Interviewer: The target is a bacterial tautomerase cis-CaaD-like domain-containing protein.

Target sequence: MPMWKIYVPAGAYTKEQRKAFAESITEVYVNFADLPRFYVVVAFHELPSDTIWVGGDEANDFVRITVDHIARRMPDSDDFRDMAMQAFADAIEPHVSPRGFRWEIHIDETPLQLWWVNGIKPPPAESEAEKEWARLNAAVPYEMV

Starting minibinder: SEDDKELNALFKMFKRMMKFLLEKIKKARKSGDPSSKEIARKTIKKLVKVYRVFRKYLEEMAEEGIPNAKDLIRKVDEIMEFALREIQ

Here is the predicted structure of the unmutated complex.
């Protein structure tokens, strides 16, 4: 987990465009945080034209992104947060800005202890069990040591 | 400790980011065209920014007494020195 909820105008993206968008997001975490790929979940929510409103105006050119960030806690540093947000922006921009869409993202950090995968408490970050989960791209039982 | 494990994970991220950025710079420079030169310039700025952000955070952790932080600052500096030599 991170869990990405991407609210988009209905019909704005094809299946292949959504796949490309989700892959760009996944690569940020894999390349820089060495996360198991299956930890990255991206859900697209298509909303009809009369269901997205910004500042009281109907907004048919707006992509809203919310993220629950669990697997890795971000250091308590504004410079670090800015760097992370820029990496996310770099991954998002190719899929949003060329279409003429405005976009907005925010990230909520969620306690690691309140996150389970297939009924299993995920192993600690950088543990041998997490590396095994990354290699298998699947949650498997492991010994807590 | 949990602090040591978190700092070690952070250092691994730093290494991955620096390696990625350095390879991008080298690839862009081999091309030689004007757009590739601009990519290299912007990527060098990102590499410097990554170094400064990670180093500053480790300095703050060292001031807070986290034992591993001083050793990691030295390692981060060594990687930056290597990266600068590779760019020249």
């Amino acid at each position: 987990m991170p869990m990405w909820k991407i609210y988009v105008p209905a019909g704005a993206y094809t299946k292949e465009q959504r796949k490309a968008f989700a892959e760009s997001i996944t690569e940020v975490y894999v390349n820089f945080a060495d996360l198991p790929r299956f930890y990255v979940v991206v859900a697209f929510h298509e909303l009809p034209s009369d269901t997205i409103w910004v500042g009281g105006d109907e907004a048919n050119d707006f992509v809203r992104i919310t993220v629950d960030h669990i697997a890795r806690r971000m250091p308590d540093s504004d410079d670090f947060r800015d760097m992370a947000m820029q990496a996310f922006a770099d991954a998002i921009e190719p899929h949003v800005s060329p279409r003429g869409f405005r976009w907005e993202i925010h990230i909520d950090e969620t306690p690691l202890q309140l996150w389970w995968v297939n009924g299993i408490k995920p192993p600690p970050a950088e543990s041998e069990a997490e590396k095994e989960w990354a290699r298998l791209n699947a949650a498997v039982p492991y010994e807590m040591v | 400790s949990e602090d040591d494990k978190e700092l070690n994970a952070l250092f691994k991220m730093f290494k991955r980011m620096m390696k990625f950025l350095l390879e991008k710079i080298k690839k862009a420079r081999k091309s030689g065209d004007p757009s590739s030169k601009e990519i290299a310039r912007k990527t060098i700025k990102k590499l410097v920014k990554v170094y400064r952000v990670f180093r500053k955070y480790l300095e703050e952790m060292a001031e807070e007494g986290i034992p591993n932080a001083k050793d990691l600052i030295r390692k981060v500096d060594e990687i930056m020195e290597f990266a600068l030599r590779e760019i020249q």

Designer: Every structure and outcome here is computed, and none has been checked by experiment.

Interviewer: The first mutant makes Val50Thr and Tyr57Arg in the binder's second helix. Val50 rests on the target's Met83, and Tyr57 on its Pro75 and Ser77. How does it fare?

Designer: It underperforms in silico, so the starting design remains the parent. No reliable binding pose emerges. Both edits add polarity against a largely nonpolar surface, which may be the trouble.

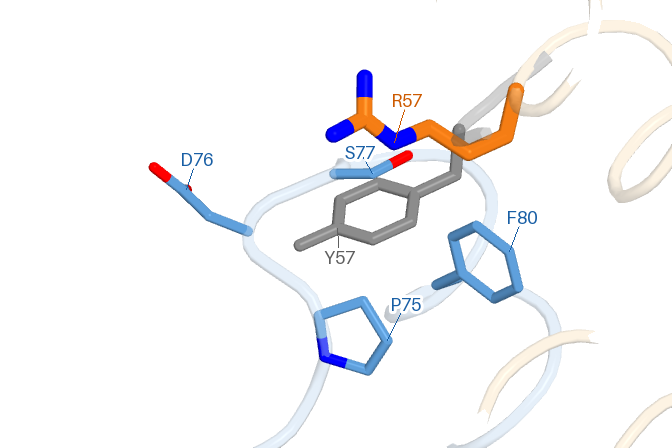
Tyr57Arg near the target's Pro75, Ser77 and Phe80, with the old side chain gray, the new one orange and target residues blue. Dashes in these pictures mark polar contacts in a single prediction; the discussion ignores those that don't recur across predictions.

Interviewer: What about Tyr57Leu with Leu10Ile? Leu10, in the first helix, lies against the target's Pro75 and Phe80.

Designer: The modelled interaction is about the same, and the parent stays. Ile10 loses steady contact, while Leu57 still reaches the target's Pro75. Position 57 apparently can manage without a ring.

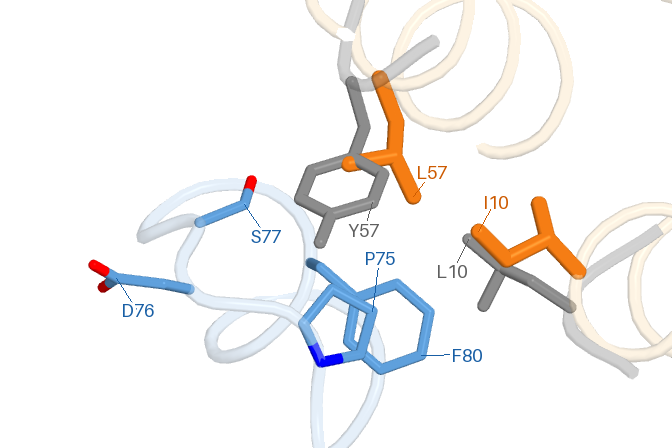
Tyr57Leu and Leu10Ile beside the target's Pro75, Ser77 and Phe80.

Interviewer: And Phe20Tyr with Leu21Tyr? Phe20 meets the target's Phe32, while Leu21 has no consistent partner.

Designer: This is a better predicted binder and becomes the parent. Both tyrosines touch the target's Phe32, and Tyr20 adds its Asn31. Wider aromatic coverage probably helps, although the binder's Ala9 and Met13 loosen their contacts.

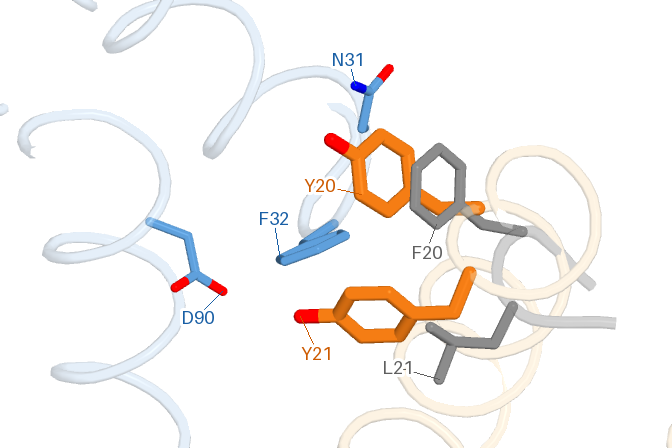
Phe20Tyr and Leu21Tyr near the target's Asn31 and Phe32.

Interviewer: Take Met13Phe, Phe54Val, Lys56Tyr and Tyr57Met together. On the target, Met13 grazes Phe32, Phe54 covers Phe80 and Met83, Lys56 forms a salt bridge with Asp79, and Tyr57 meets Pro75.

Designer: The modelled interaction gets much weaker, so none is kept. Phe13 and Met57 gain contacts, but Val54 loses steady contact and Tyr56 cannot replace the salt bridge. Those losses likely outweigh the gains.

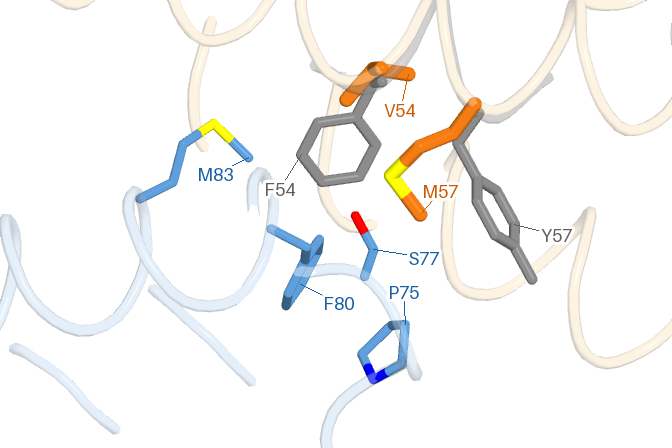
Tyr57Met and Phe54Val with the target's Pro75, Ser77, Phe80 and Met83.

Interviewer: What happens at two of those same sites with Met13Arg and Phe54Arg?

Designer: The mutant is expected to be a far weaker binder and is dropped. Its placement is uncertain. Burying a charge against the target's Phe80 and Met83 would be costly, though either arginine could contribute.

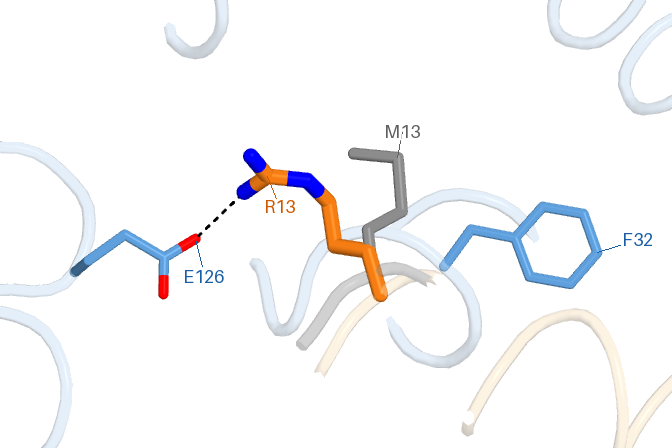
Met13Arg near the target's Phe32 and Glu126.

Interviewer: Consider Arg16Ile, Met17Glu, Lys46Tyr and Phe54Val. Besides Phe54's packing, Arg16 touches the target's Asn31 and Phe32 and pairs with its Asp34, Met17 lies on its Phe32 and Met83, and Lys46 pairs with its Asp90.

Designer: That underperforms badly in silico and is discarded. There is no trustworthy pose, plausibly because two salt bridges go, a ring is lost and an acid replaces a hydrophobic contact.

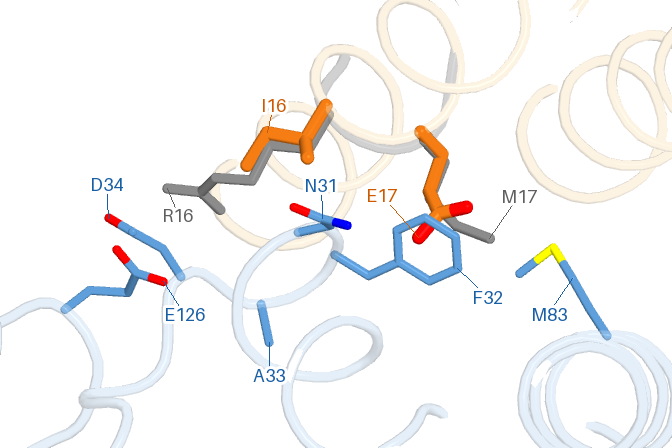
Arg16Ile and Met17Glu, laid onto the parent's pose, near the target's Phe32, Asp34 and Met83.

Interviewer: How about Arg16Gln with Val53Gln? Arg16 has that bridge, and Val53 nestles among the target's Asp79, Phe80 and Met83.

Designer: They are predicted to destabilize the complex greatly, so the parent stands. No dependable pose results. Glutamine removes the charge at 16 and puts a longer, polar group at 53, and either could matter.

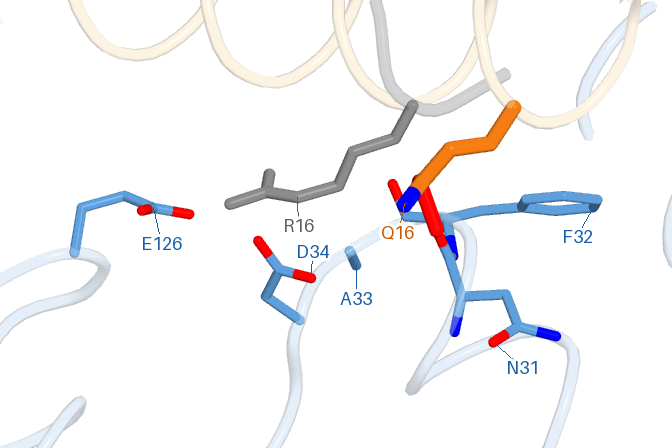
Arg16Gln near the target's Asn31, Phe32 and Asp34.

Interviewer: Now Tyr20Gln and Phe54Val, replacing the rings that face the target's Phe32 and Phe80, respectively?

Designer: It is a much poorer predicted binder and is set aside. The model cannot place it with confidence, perhaps because both helices lose hydrophobic surface. Every mutant so far with Val54 fares badly, but always alongside other edits.

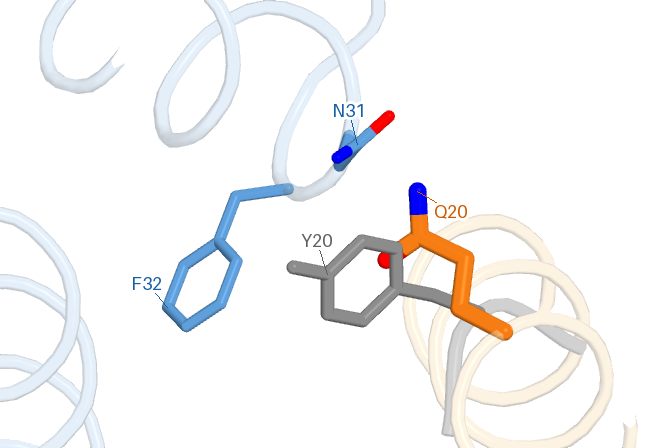
Tyr20Gln beside the target's Asn31 and Phe32.

Interviewer: And Arg16Met with Val53Phe, at the sites facing the target's Asp34 and its Asp79, Phe80 and Met83?

Designer: The modelled interaction weakens sharply, and neither is retained. Met16 touches the target's Asp34 without a salt bridge. Phe53 keeps only its Met83, which the binder's Val50 loses, suggesting that the ring crowds this spot.

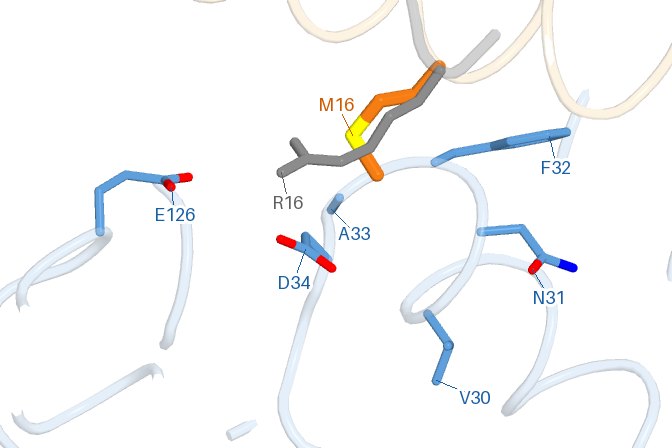
Arg16Met near the target's Phe32 and Asp34.

Interviewer: What of Glu6Lys and Met13Asn? Glu6 has no steady partner, and Met13 only brushes the target's Phe32.

Designer: Predicted binding is essentially unchanged, as is the parent. Lys6 stays free, and Asn13 skims the target's Phe32, Ala33 and Glu126. Neither site seems to bear much load here.

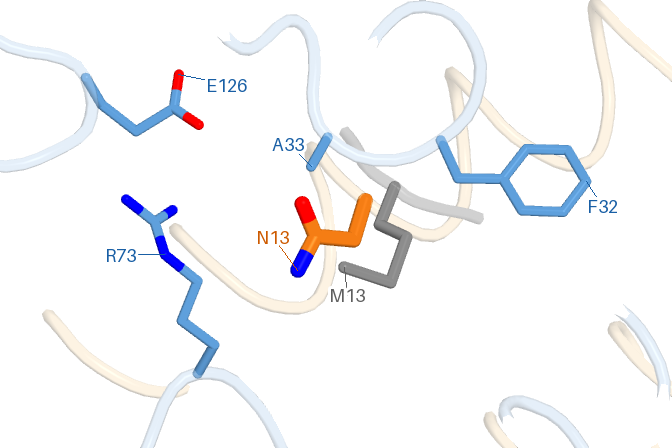
Met13Asn with the target's Phe32, Ala33 and Glu126.

Interviewer: Try Tyr20Ala and Lys56Ile. Tyr20 covers the target's Asn31 and Phe32, and Lys56 pairs with its Asp79.

Designer: This is expected to be a weaker binder and is not kept. Ala20 hardly reaches the target's Phe32, and Ile56 has no steady contact. New polar links from the binder's Lys12 and Arg16 apparently fail to compensate.

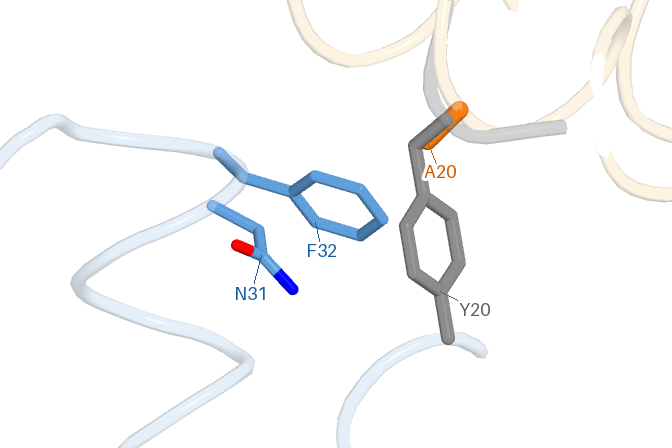
Tyr20Ala beside the target's Asn31 and Phe32.

Interviewer: What about Arg16Asn and Phe54Tyr? Arg16 still bridges to the target's Asp34, and Phe54 sits on its Phe80 and Met83.

Designer: The mutant outperforms the parent in silico and replaces it. Asn16 hydrogen-bonds to the target's Asp34 and Phe32 backbone, while Tyr54 keeps the ring's contacts. The binder's Lys12 now bridges to that Asp34 too, and leaves the target's like-charged Lys131. This polar network is a plausible source of the gain.

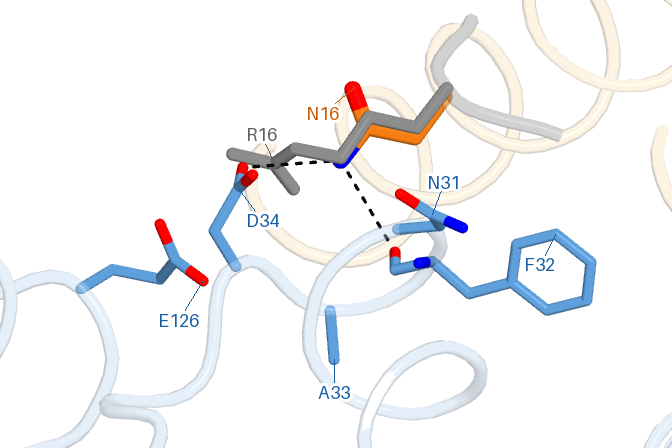
Arg16Asn with the target's Phe32 and Asp34.

Interviewer: Then come Lys5His, Ala9Val, Met13Ile and Tyr54Phe. Lys5 has no steady contact. On the target, Ala9 grazes Glu126, Met13 now meets Met74, and Tyr54 covers Phe80 and Met83.

Designer: The modelled interaction gets stronger, and all four carry forward. His5 hydrogen-bonds to the backbone of the target's Ala125, Val9 rests on its Ala125 and Glu126, and Ile13 meets its Ala33. Phe54 keeps the same partners. The first helix seems to fit the target's loops more closely, though no single edit can be credited.

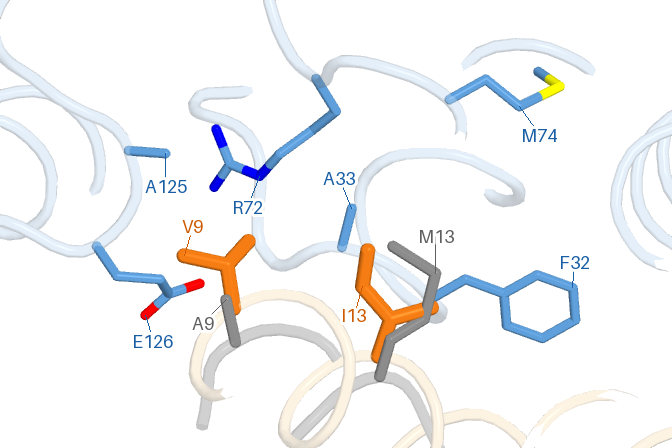
Met13Ile and Ala9Val near the target's Ala33, Ala125 and Glu126.

Interviewer: And Glu6His with Val50Tyr? Glu6 now just reaches the target's Arg73, and Val50 lies on its Met83.

Designer: It performs about equally in silico, so the parent holds. His6 hydrogen-bonds to the target's Arg73 and touches its Pro75, while Tyr50 keeps its Met83. The added contacts don't explain the flat result.

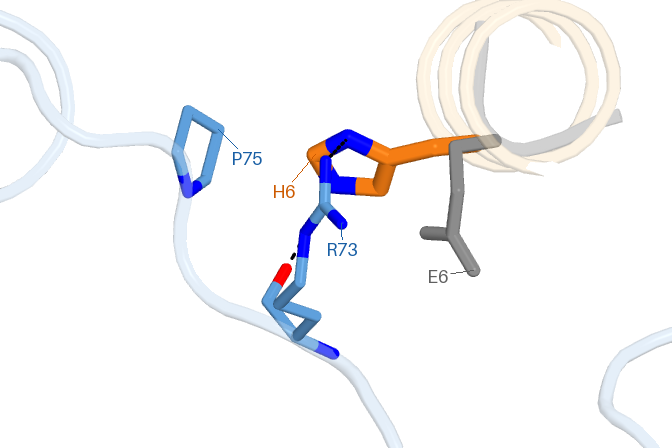
Glu6His beside the target's Arg73 and Pro75.

Interviewer: How do Val9Arg and Tyr20Phe fare? Val9 sits on the target's Ala125 and Glu126, and Tyr20 on its Phe32.

Designer: They make a poorer predicted binder and are dropped. Phe20 keeps its contact, but Arg9 approaches the target's Arg72, and the binder's His5, Leu10 and Ile13 each lose a contact. Repulsion and bulk may be displacing the helix.

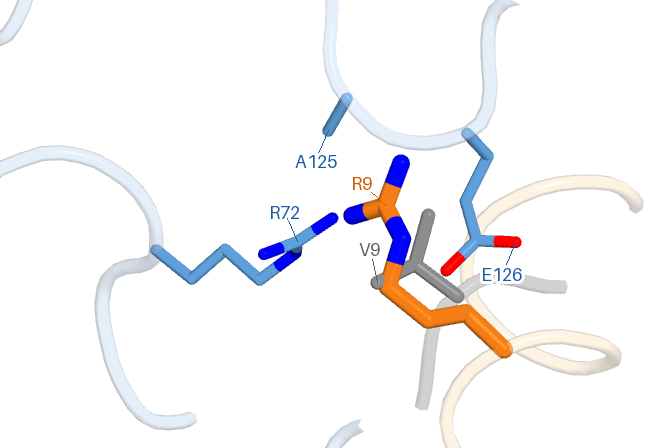
Val9Arg near the target's Arg72, Ala125 and Glu126.

Interviewer: What about Lys49Asn in the second helix and Met80Asn in the third? Neither old residue steadily touches the target.

Designer: The pair is predicted to stabilize the complex, giving a new parent. Asn49 only grazes the target's Met83, and Asn80 has no steady contact. The binder's Arg52 gains a salt bridge to the target's Asp79, so the benefit may be indirect.

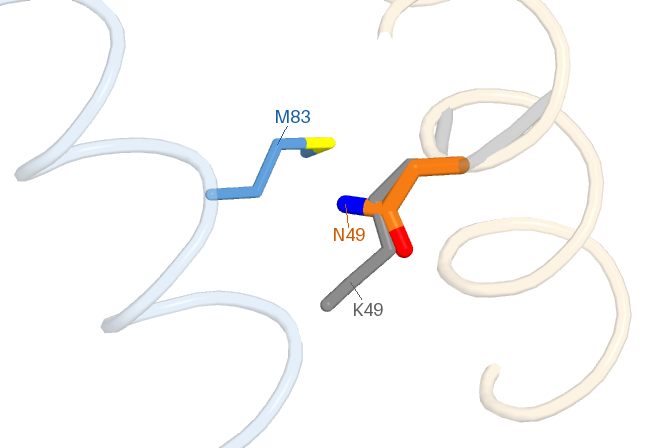
Lys49Asn near the target's Met83.

Interviewer: And Lys70Ala with Ile79Val, both in the third helix and without steady target contacts?

Designer: Expected binding stays level, and the parent is retained. The new residues also make no steady contact, which probably explains it.

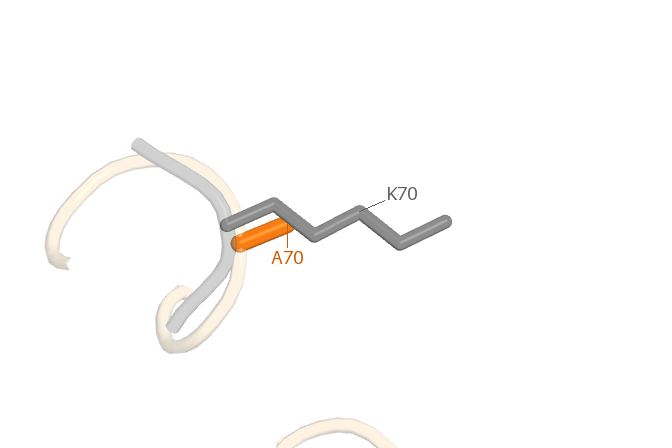
Lys70Ala, with no target residue close enough to draw.

Interviewer: Consider Met17Tyr and Val53Gly. On the target, Met17 spans Phe32 and Met83, and Val53 meets Asp79, Phe80 and Met83.

Designer: The mutant is expected to be a much weaker binder and is discarded. Tyr17 adds the target's Ala87, but Gly53 only skims the surface, and the binder's Asn16, Arg52 and Phe54 each lose an interaction. Glycine may leave a hollow and loosen the helix, or tyrosine may crowd the interface.

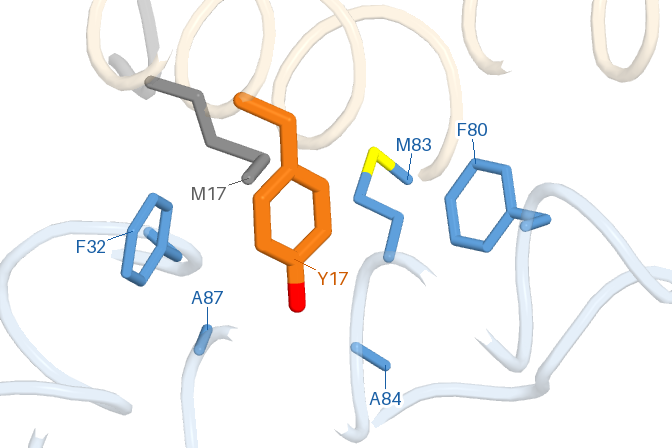
Met17Tyr among the target's Phe32, Met83 and Ala87.

Interviewer: What about His5Ile and Phe54Tyr? His5 bonds to the backbone of the target's Ala125, and Phe54 covers its Phe80 and Met83.

Designer: This underperforms in silico, leaving the parent in place. Tyr54 keeps both partners, while Ile5 loses steady contact. Since tyrosine served at 54 in an earlier parent, the missing hydrogen bond is the likelier cause.

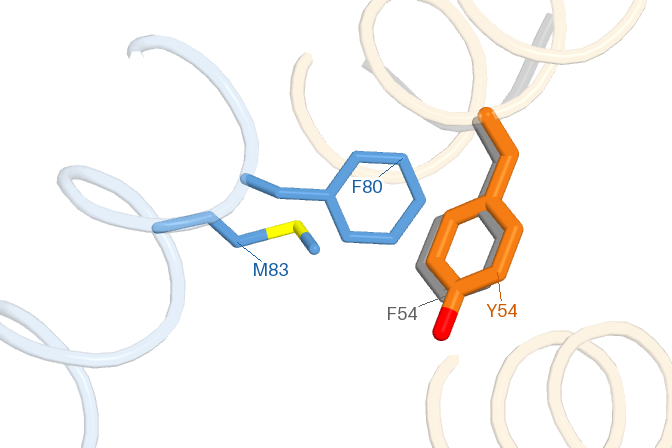
Phe54Tyr against the target's Phe80 and Met83.

Interviewer: Which design comes out best overall?

Designer: The parent that gained Lys49Asn and Met80Asn. It also carries Lys5His, Ala9Val, Met13Ile, Arg16Asn, Phe20Tyr and Leu21Tyr. It is a far better predicted binder than the start, with a confidently modelled interface.

Its sequence: SEDDHELNVLFKIFKNMMKYYLEKIKKARKSGDPSSKEIARKTIKKLVNVYRVFRKYLEEMAEEGIPNAKDLIRKVDEINEFALREIQ

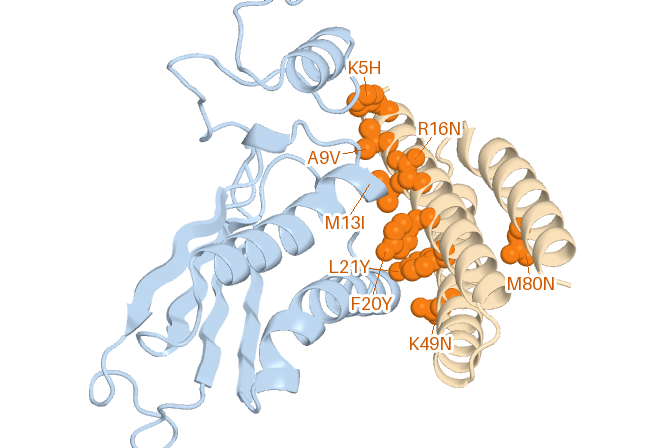
The final complex, with the target pale blue, the binder pale orange and side chains that differ from the start as orange spheres.

Interviewer: So what does this target want from a binder?

Designer: The predictions favor a hydrophobic center over the target's Pro75, Phe32, Phe80 and Met83. The binder supplies it with Leu10, Met17, a compact valine at 53, aromatic rings at 20 and 54, and hydrophobic support at 13, 50 and 57.

Around that, they favor positive charges facing the target's acids: Lys12 for Asp34 and Glu126, Lys46 for Asp90, and Arg52 and Lys56 for Asp79. They also favor side chains that can hydrogen-bond to target backbone, as His5 and Asn16 do, and a small nonpolar residue at 9.

Because the edits come in groups, the cautions are inferences. The predictions disfavor charges in the hydrophobic center, losing the rings at 20 or 54, bulky or polar residues or glycine at 53, and arginine at 9, close to the target's Arg72.